# Reading an antibody interface on a cyanobacterial helix-turn-helix domain

A lysine on a loop between helices stands out at this site, ringed by aspartates from the starting antibody's light chain. The target is a cyanobacterial transposase protein with a putative helix-turn-helix domain, and the binder is an antibody Fv.

Target: MLHKAVQVRLYPSQQQILLAQTFGRARWWWNYALNKSIGTYKQTGKRLGQLALNALLPKLKKAEDTCWLANCYSQVLQATTLNLTTAYKNFFDKRAGFPKFKSK

Starting design: VH: QVQLVQSGAEVKKPGASVKLSCKASGYTFTNYIIHWVRQAPGQSLEWLGWINALYDSTQYSQKFQDRVTITRDTSARTSYMELSSLRSGDTAVYFCARQEDNDDGIYLGYWGKGTLVTVSS VL: DIQMTQSPDSLAVSLGERATINCKSSQSLFDSNYGGNDLAWYQQKPGQPPKVLIYWASTRASGVPDRFSASGSGTDFTLTISSLQAADVAVYYCHQLDSPRHTFGQGTKVEIK

In silico complex, binder last:
Amino acid sequence: MLHKAVQVRLYPSQQQILLAQTFGRARWWWNYALNKSIGTYKQTGKRLGQLALNALLPKLKKAEDTCWLANCYSQVLQATTLNLTTAYKNFFDKRAGFPKFKSK
Amino acid sequence: QVQLVQSGAEVKKPGASVKLSCKASGYTFTNYIIHWVRQAPGQSLEWLGWINALYDSTQYSQKFQDRVTITRDTSARTSYMELSSLRSGDTAVYFCARQEDNDDGIYLGYWGKGTLVTVSS
Amino acid sequence: DIQMTQSPDSLAVSLGERATINCKSSQSLFDSNYGGNDLAWYQQKPGQPPKVLIYWASTRASGVPDRFSASGSGTDFTLTISSLQAADVAVYYCHQLDSPRHTFGQGTKVEIK
């Protein structure tokens, strides 16, 4: 009884690894999408919207260097896009500073 | 209380340069793109260019790209437009305007009152 | 650069009647990034800077009366004043913001007949 309960709690390292991988993938996508948005805004005076940012993902999932994105839940990547475009809205609405790159 | 306050009228001779200023207040200067637009007397609006105050990046009208320079000073919250090799056809009112960026697109929402530049011999 | 052509150059309309201004671009203004058209309409009265009426081809700016409406997509756009008032005597400009290099139409002067 106690041994099983302790074994269930001794599996937090797998959950911690899965959570760390999820955060790392979301952080990577945030930074990639932010970098693309900055470049577009510099050159065109327009930002990339949620639809345009999400449209990058199918190509990245097929590319050799970023194909690991195909193993991410789409909802996590799409939520990250929404958070980024919300940060832009807050910036233009004067409620926040410009979105920042994320670090580990 | 967004305001764009432009410098005073200028009289110049052909061949000279002019540098106009547009001082911003009532908002975070680096959050917005500033456009410069001119209008000769009785004529249409002509777009000259824009500057992204955050990144110091610019775009210029193809017609004016060899003669126009748009800059900004973030500490002074001011954009500048310099037009070189002036000719009589450059006589116009020069406006600055702030670009608005909404979910539903972009437009020029706030305008300065304009600066008259007269080029005469 | 994208060319913007307005028609007519000037127009005289009786008070209370409909005024229609057309704007044509040399290429599509549809922005697939946002799913709409990067076109704005401005009103300018003598001695004043322009004032935005419409953006995103059809969205009325804050404080603009309901008699102003706009439509169109791609290359063909229309501004309509449903019932002209004396205060609407002005020059009207379309403005494309789709290209990084912007362009204004040549303007349409609206007068009372």

All structures and outcomes here are computed predictions, with no assay behind them. Numbering runs sequentially along each chain, not by an antibody scheme. Binder residues are labelled heavy-chain or light-chain; all others, including that lysine, K46, are the target's. Each candidate is compared with the working design, the best so far, and its replacements carry forward only where stated.

## The aromatic patch and the interface rim

The first candidate is heavy-chain N31D+L54R. In CDR-H1 the asparagine touches F91 and hydrogen-bonds to its backbone, while in CDR-H2 the leucine rests on F98. In this variant, the binder's predicted hold on the target is stronger, and it becomes the working design. Both aromatic contacts persist, but the hydrogen bond and several other interactions disappear, so the contacts do not explain the gain.

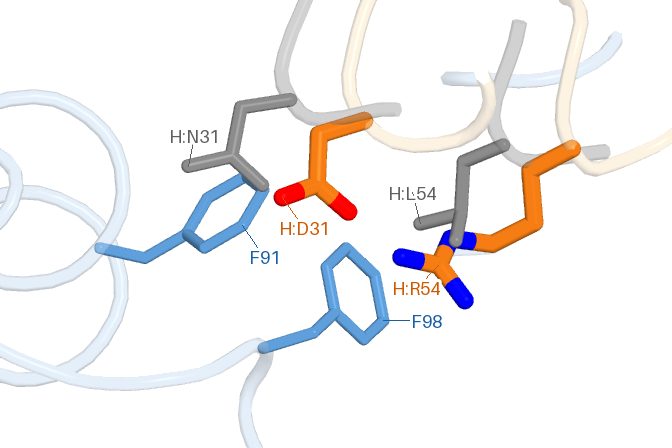
Heavy-chain N31D+L54R beside F91 and F98, with old side chains gray, new ones orange and target residues blue. Throughout, dashed lines are the polar contacts of just the one model drawn; the text goes by what most predictions agree on, which may be fewer bonds.

Heavy-chain D31E + light-chain P100W alters the aspartate against F91 and a CDR-L3 proline against T44. The likely effect is that modelled binding gets weaker. The glutamate gains a salt bridge with K94, but the tryptophan only grazes Q43 and T44, and light-chain D98 loses its bridge to K46. The bulky ring may disturb CDR-L3.

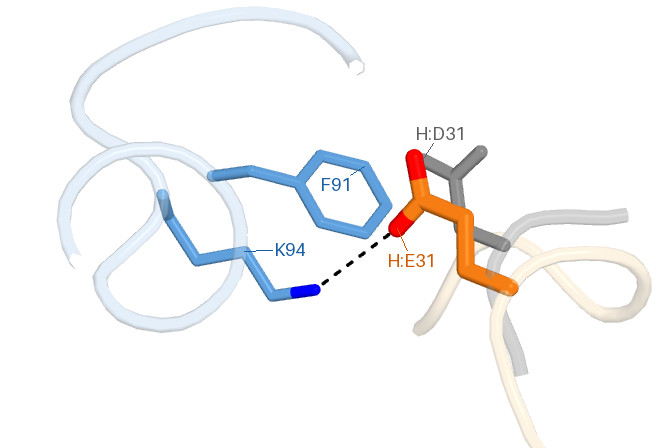
Heavy-chain D31E near F91 and K94.

Heavy-chain W50Y+R54F + light-chain N33D changes a tryptophan covering Q43 to G45, the arginine on F98, and a CDR-L1 asparagine hydrogen-bonded to the G49 and A52 backbone. This variant is predicted to bind far less strongly. It cannot be placed reliably on the target, leaving no contacts to interpret, though losing the broad tryptophan ring is a plausible cause.

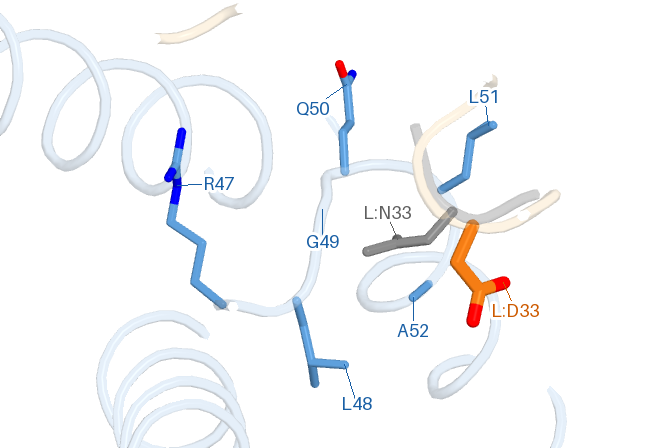
Light-chain N33D beside R47 to A52, with the variant overlaid on the earlier design's pose.

## The lysine loop and its flanking helices

Light-chain S32T+D38H replaces a serine that skims L51 and an aspartate paired with K46. The binder's predicted hold is essentially unchanged. The threonine stays peripheral and the histidine leans on K46. The light-chain salt bridges to that lysine vanish, but light-chain L97 gains a backbone hydrogen bond to it, which may compensate.

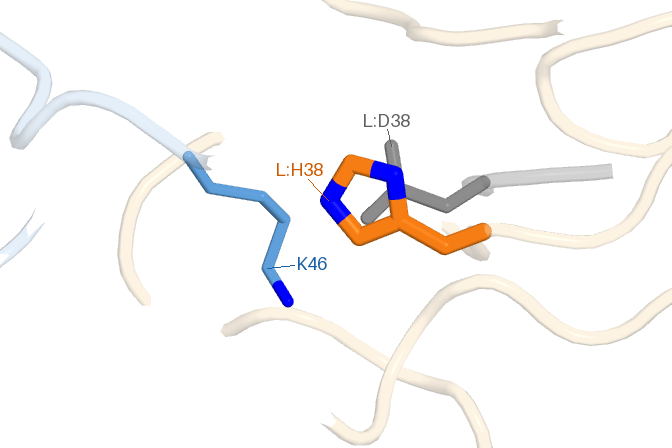
Light-chain D38H beside K46.

Heavy-chain S57F + light-chain N33D changes a serine hydrogen-bonded to the K42 backbone, along with the asparagine at G49 and A52. The expected effect is weaker binding. Phenylalanine lies against K42 and Q43 but has no hydroxyl to bond with. The aspartate bonds only to A52, and heavy-chain R54 leaves F98. Either replacement could contribute.

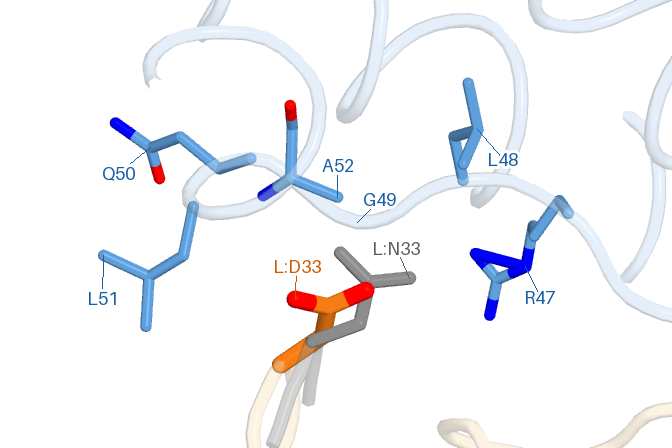
Light-chain N33D beside R47 to A52.

Heavy-chain Q99L+I106W + light-chain S32I alters a CDR-H3 glutamine bonded to the G45 backbone, an isoleucine against K46, and the serine near L51. The variant is computed to bind much less strongly. Tryptophan still meets K46 and the new isoleucine hardly reaches L51, while leucine gives up the G45 hydrogen bond. Exposed backbone probably needs a polar partner here.

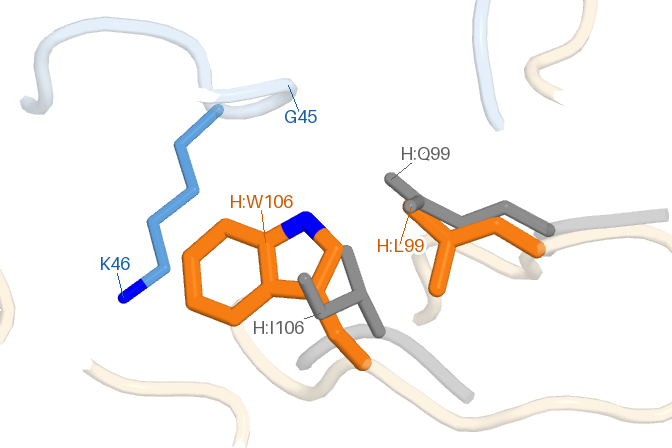
Heavy-chain Q99L+I106W at G45 and K46.

Light-chain N33D+D38N moves a negative charge from the partner of K46 to the position facing G49 and A52. The predicted hold is about the same. Light-chain D33 now bonds to the backbone of G49, L51 and A52, while light-chain N38 scarcely meets K46. A gain at one position may offset the lost salt bridge at the other.

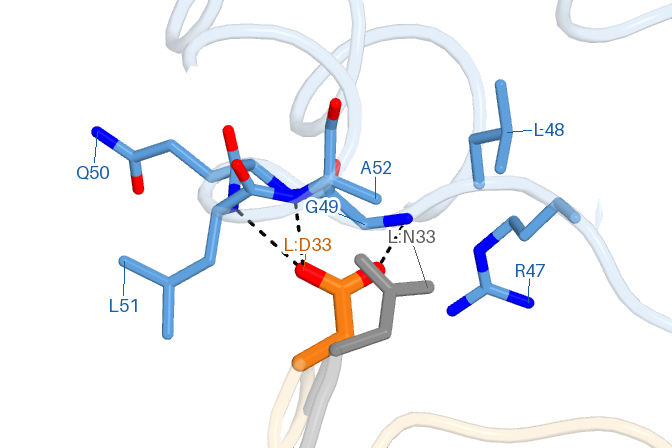
Light-chain N33D beside R47 to A52.

Heavy-chain Y55F + light-chain N33D removes the hydroxyl from a ring lying on I38, Y41 and K42, and again replaces the asparagine at G49 and A52. The likely effect is that modelled binding gets stronger, and both replacements enter the working design. Phenylalanine also reaches F98, the new aspartate bonds to G49, L51 and A52, and heavy-chain D31 pairs with K94. Aspartate plausibly suits the free backbone NH groups where a helix begins, but neither replacement can take sole credit.

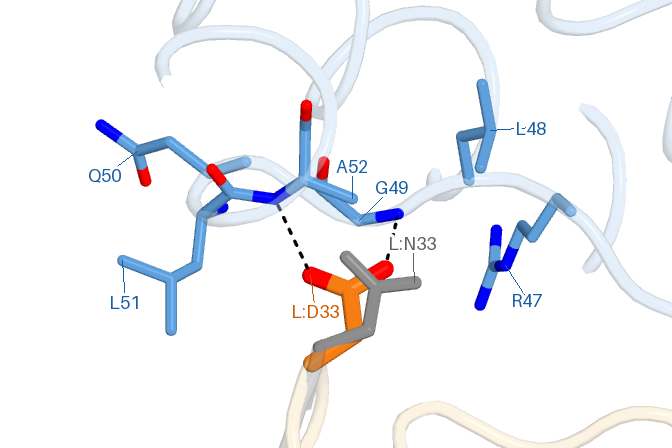
Light-chain N33D beside the backbone of G49, L51 and A52.

## CDR-H2 and the charged contacts around it

Heavy-chain D31E+S57D + light-chain S32R changes the aspartate at F91 and K94, the serine bonded to K42, and the serine near L51. Binding is predicted to be far weaker. The glutamate forms no bridge with K94, the new aspartate loses the K42 backbone bond, and the arginine remains marginal. A carboxylate cannot donate a hydrogen bond as serine does, which may explain part of the drop.

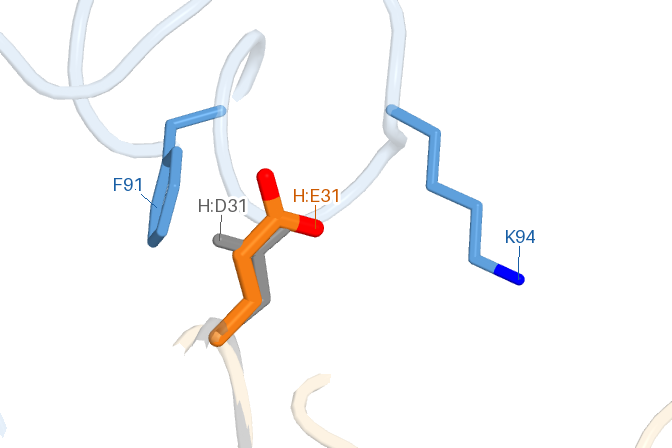
Heavy-chain D31E near F91 and K94.

Heavy-chain F55Y + light-chain D98V restores the hydroxyl to the ring contacting I38, Y41, K42 and F98, and removes a carboxylate paired with K46. The binder's computed hold is weaker. Tyrosine no longer reaches F98, and valine keeps the backbone bond to K46 without the salt bridge. Heavy-chain contacts with K94 also go, so the cost may be shared.

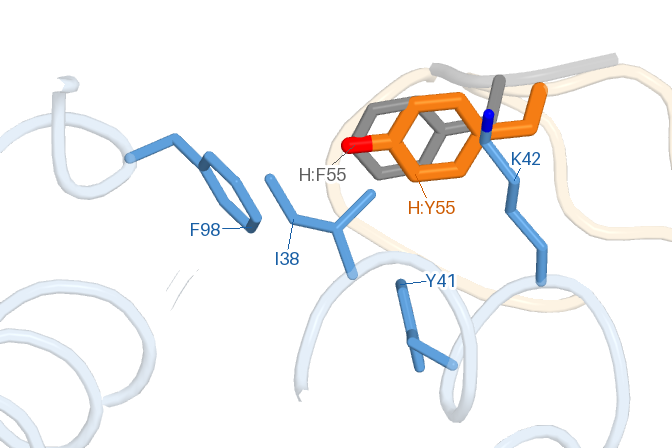
Heavy-chain F55Y among I38, Y41, K42 and F98.

Heavy-chain N52K + light-chain D98Y replaces an asparagine brushing Y41 and that same partner of K46. The expected effect is much weaker binding. No dependable arrangement of the complex emerges. Adding positive charge and removing negative charge probably suits this lysine-rich surface poorly.

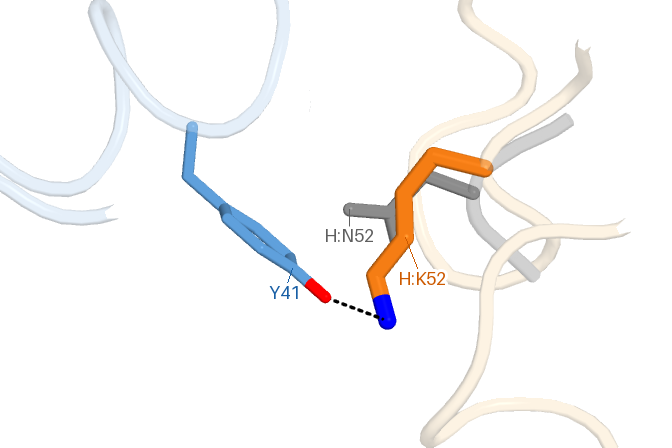
Heavy-chain N52K near Y41.

Heavy-chain N52Y+Q59L+D101F changes the asparagine near Y41, a glutamine bonded to the Q43 backbone, and a CDR-H3 aspartate that pairs with R47 and touches F92. This variant is predicted to bind far less strongly. The new rings meet Y41 and F92, but the Q43 bond, the R47 bridge and the heavy-chain D31 bridge to K94 are gone. Nonpolar contact apparently fails to repay those losses.

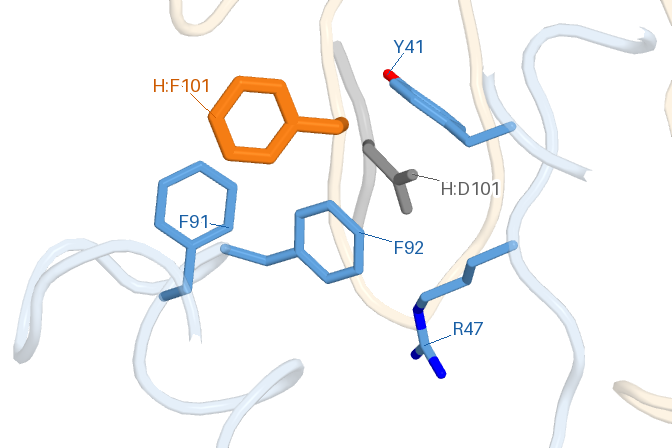
Heavy-chain D101F among Y41, R47, F91 and F92.

Light-chain D38E+P100D lengthens an aspartate paired with K46 and replaces the proline on T44. The modelled hold is weaker. Glutamate touches K46 without a salt bridge, and the new aspartate still meets T44. Since earlier candidates tolerate losing that bridge, the missing proline may matter more.

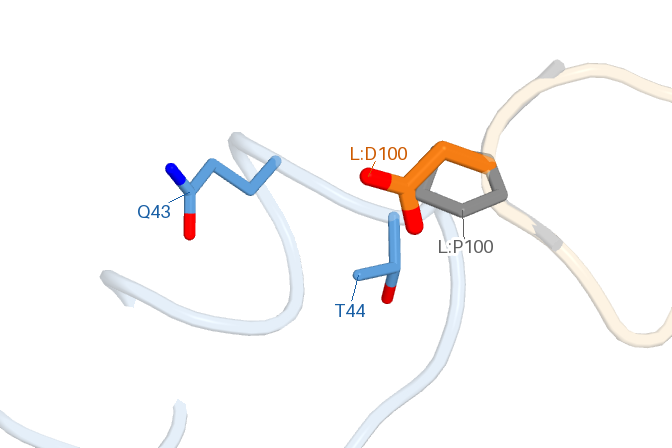
Light-chain P100D beside Q43 and T44.

## CDR-H1, CDR-H3 and the basic side chains

Heavy-chain D31F+S57A + light-chain D98G replaces the aspartate at F91 and K94, the serine bonded to K42, and an aspartate engaging K46. The predicted effect is far weaker binding. Phenylalanine contacts F91 and K94 without a charge pair, alanine cannot make the serine's bond, and glycine all but loses K46. These polar losses probably add up.

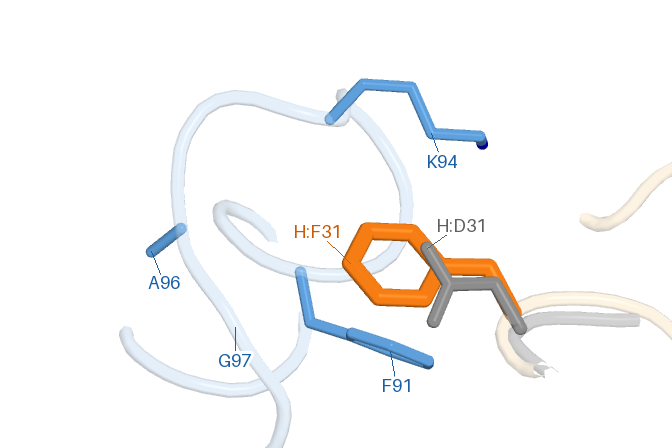
Heavy-chain D31F near F91, K94, A96 and G97.

Heavy-chain Y32H+D101N + light-chain L97S alters a tyrosine against K94, the aspartate at R47 and F92, and a leucine skimming K46. The variant is expected to bind more strongly, and it becomes the working design. Histidine hydrogen-bonds to K94, asparagine bonds to the G45 backbone while retaining F92, and serine stays marginal. Heavy-chain D104 takes over the R47 bridge, although heavy-chain D31 loses its bridge to K94. The gain plausibly comes from adding hydrogen bonds while keeping R47 paired.

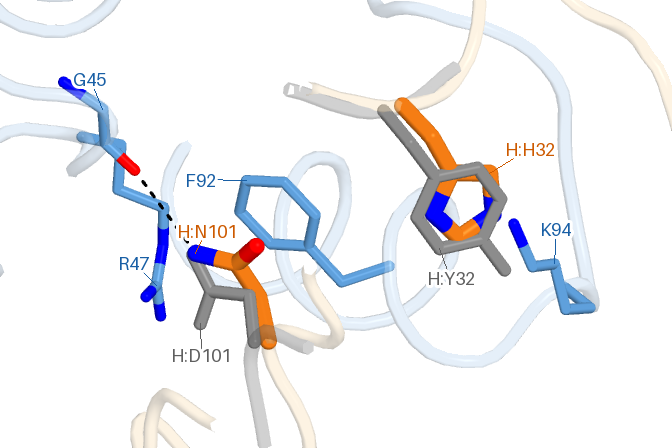
Heavy-chain Y32H+D101N with G45, R47, F92 and K94.

Heavy-chain F55M+I106D changes the ring on I38, Y41, K42 and F98, and the isoleucine against K46. The binder's predicted hold is much weaker. Methionine keeps the same neighbours, but aspartate only grazes G45 and K46, and heavy-chain D104 loses R47. The lysine's hydrocarbon stem may need nonpolar cover more than its tip needs another acid.

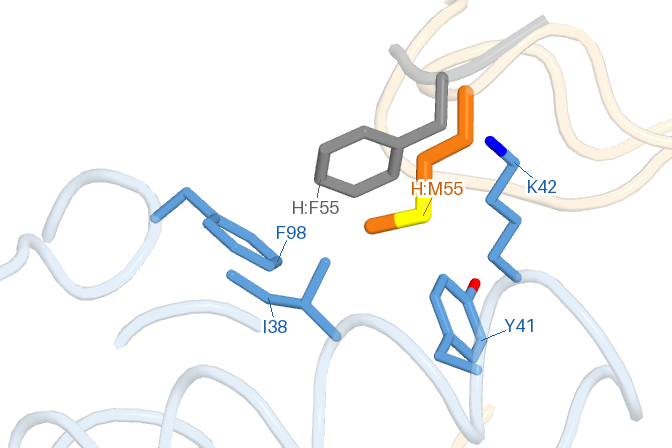
Heavy-chain F55M among I38, Y41, K42 and F98.

Heavy-chain S57L+D103T replaces the serine bonded to K42 and an aspartate that pairs with K89 but lies close to the like-charged D93. The likely effect is that computed binding gets far weaker. Both new residues touch their lysines without the former polar bonds, and bridges to R47 and K46 disappear too. Any relief of repulsion from D93 seems outweighed.

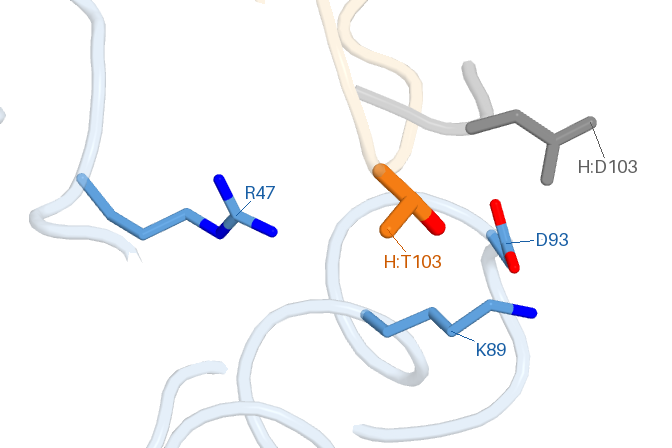
Heavy-chain D103T near R47, K89 and D93.

## What the target wants

The best design carries heavy-chain N31D+Y32H+L54R+Y55F+D101N and light-chain N33D+L97S. It has a confidently modelled interface and is predicted to bind far more strongly than the start.

Final design: VH: QVQLVQSGAEVKKPGASVKLSCKASGYTFTDHIIHWVRQAPGQSLEWLGWINARFDSTQYSQKFQDRVTITRDTSARTSYMELSSLRSGDTAVYFCARQENNDDGIYLGYWGKGTLVTVSS VL: DIQMTQSPDSLAVSLGERATINCKSSQSLFDSDYGGNDLAWYQQKPGQPPKVLIYWASTRASGVPDRFSASGSGTDFTLTISSLQAADVAVYYCHQSDSPRHTFGQGTKVEIK

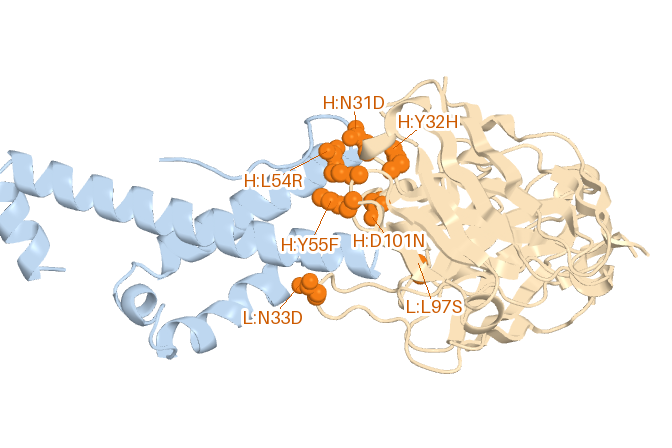
The final complex, with the target pale blue, the binder pale orange and side chains that differ from the start as orange spheres.

Replacements always come in groups here, so preferences at single positions remain inferences. The predictions favor polar partners for exposed target backbone: heavy-chain S57 at K42, heavy-chain Q59 at Q43, heavy-chain Q99 and N101 at G45, and light-chain D33 at G49, L51 and A52. Every candidate that replaces heavy-chain S57 loses its hydrogen bond and fares worse.

They also favor acids facing the basic residues, with light-chain D31, D38 and D98 around K46, heavy-chain D104 at R47 and heavy-chain D103 at K89, while heavy-chain H32 hydrogen-bonds to K94. Among these, light-chain position 38 appears to tolerate neutral polar residues.

Nonpolar contact is favored in specific places: heavy-chain W50 over Q43 to G45, heavy-chain F55 against I38, Y41, K42 and F98, heavy-chain I106 along K46, and light-chain P100 on T44. The predictions argue against trading backbone hydrogen bonds for hydrophobic bulk, removing light-chain D98, or assuming that an added acid will find a lysine.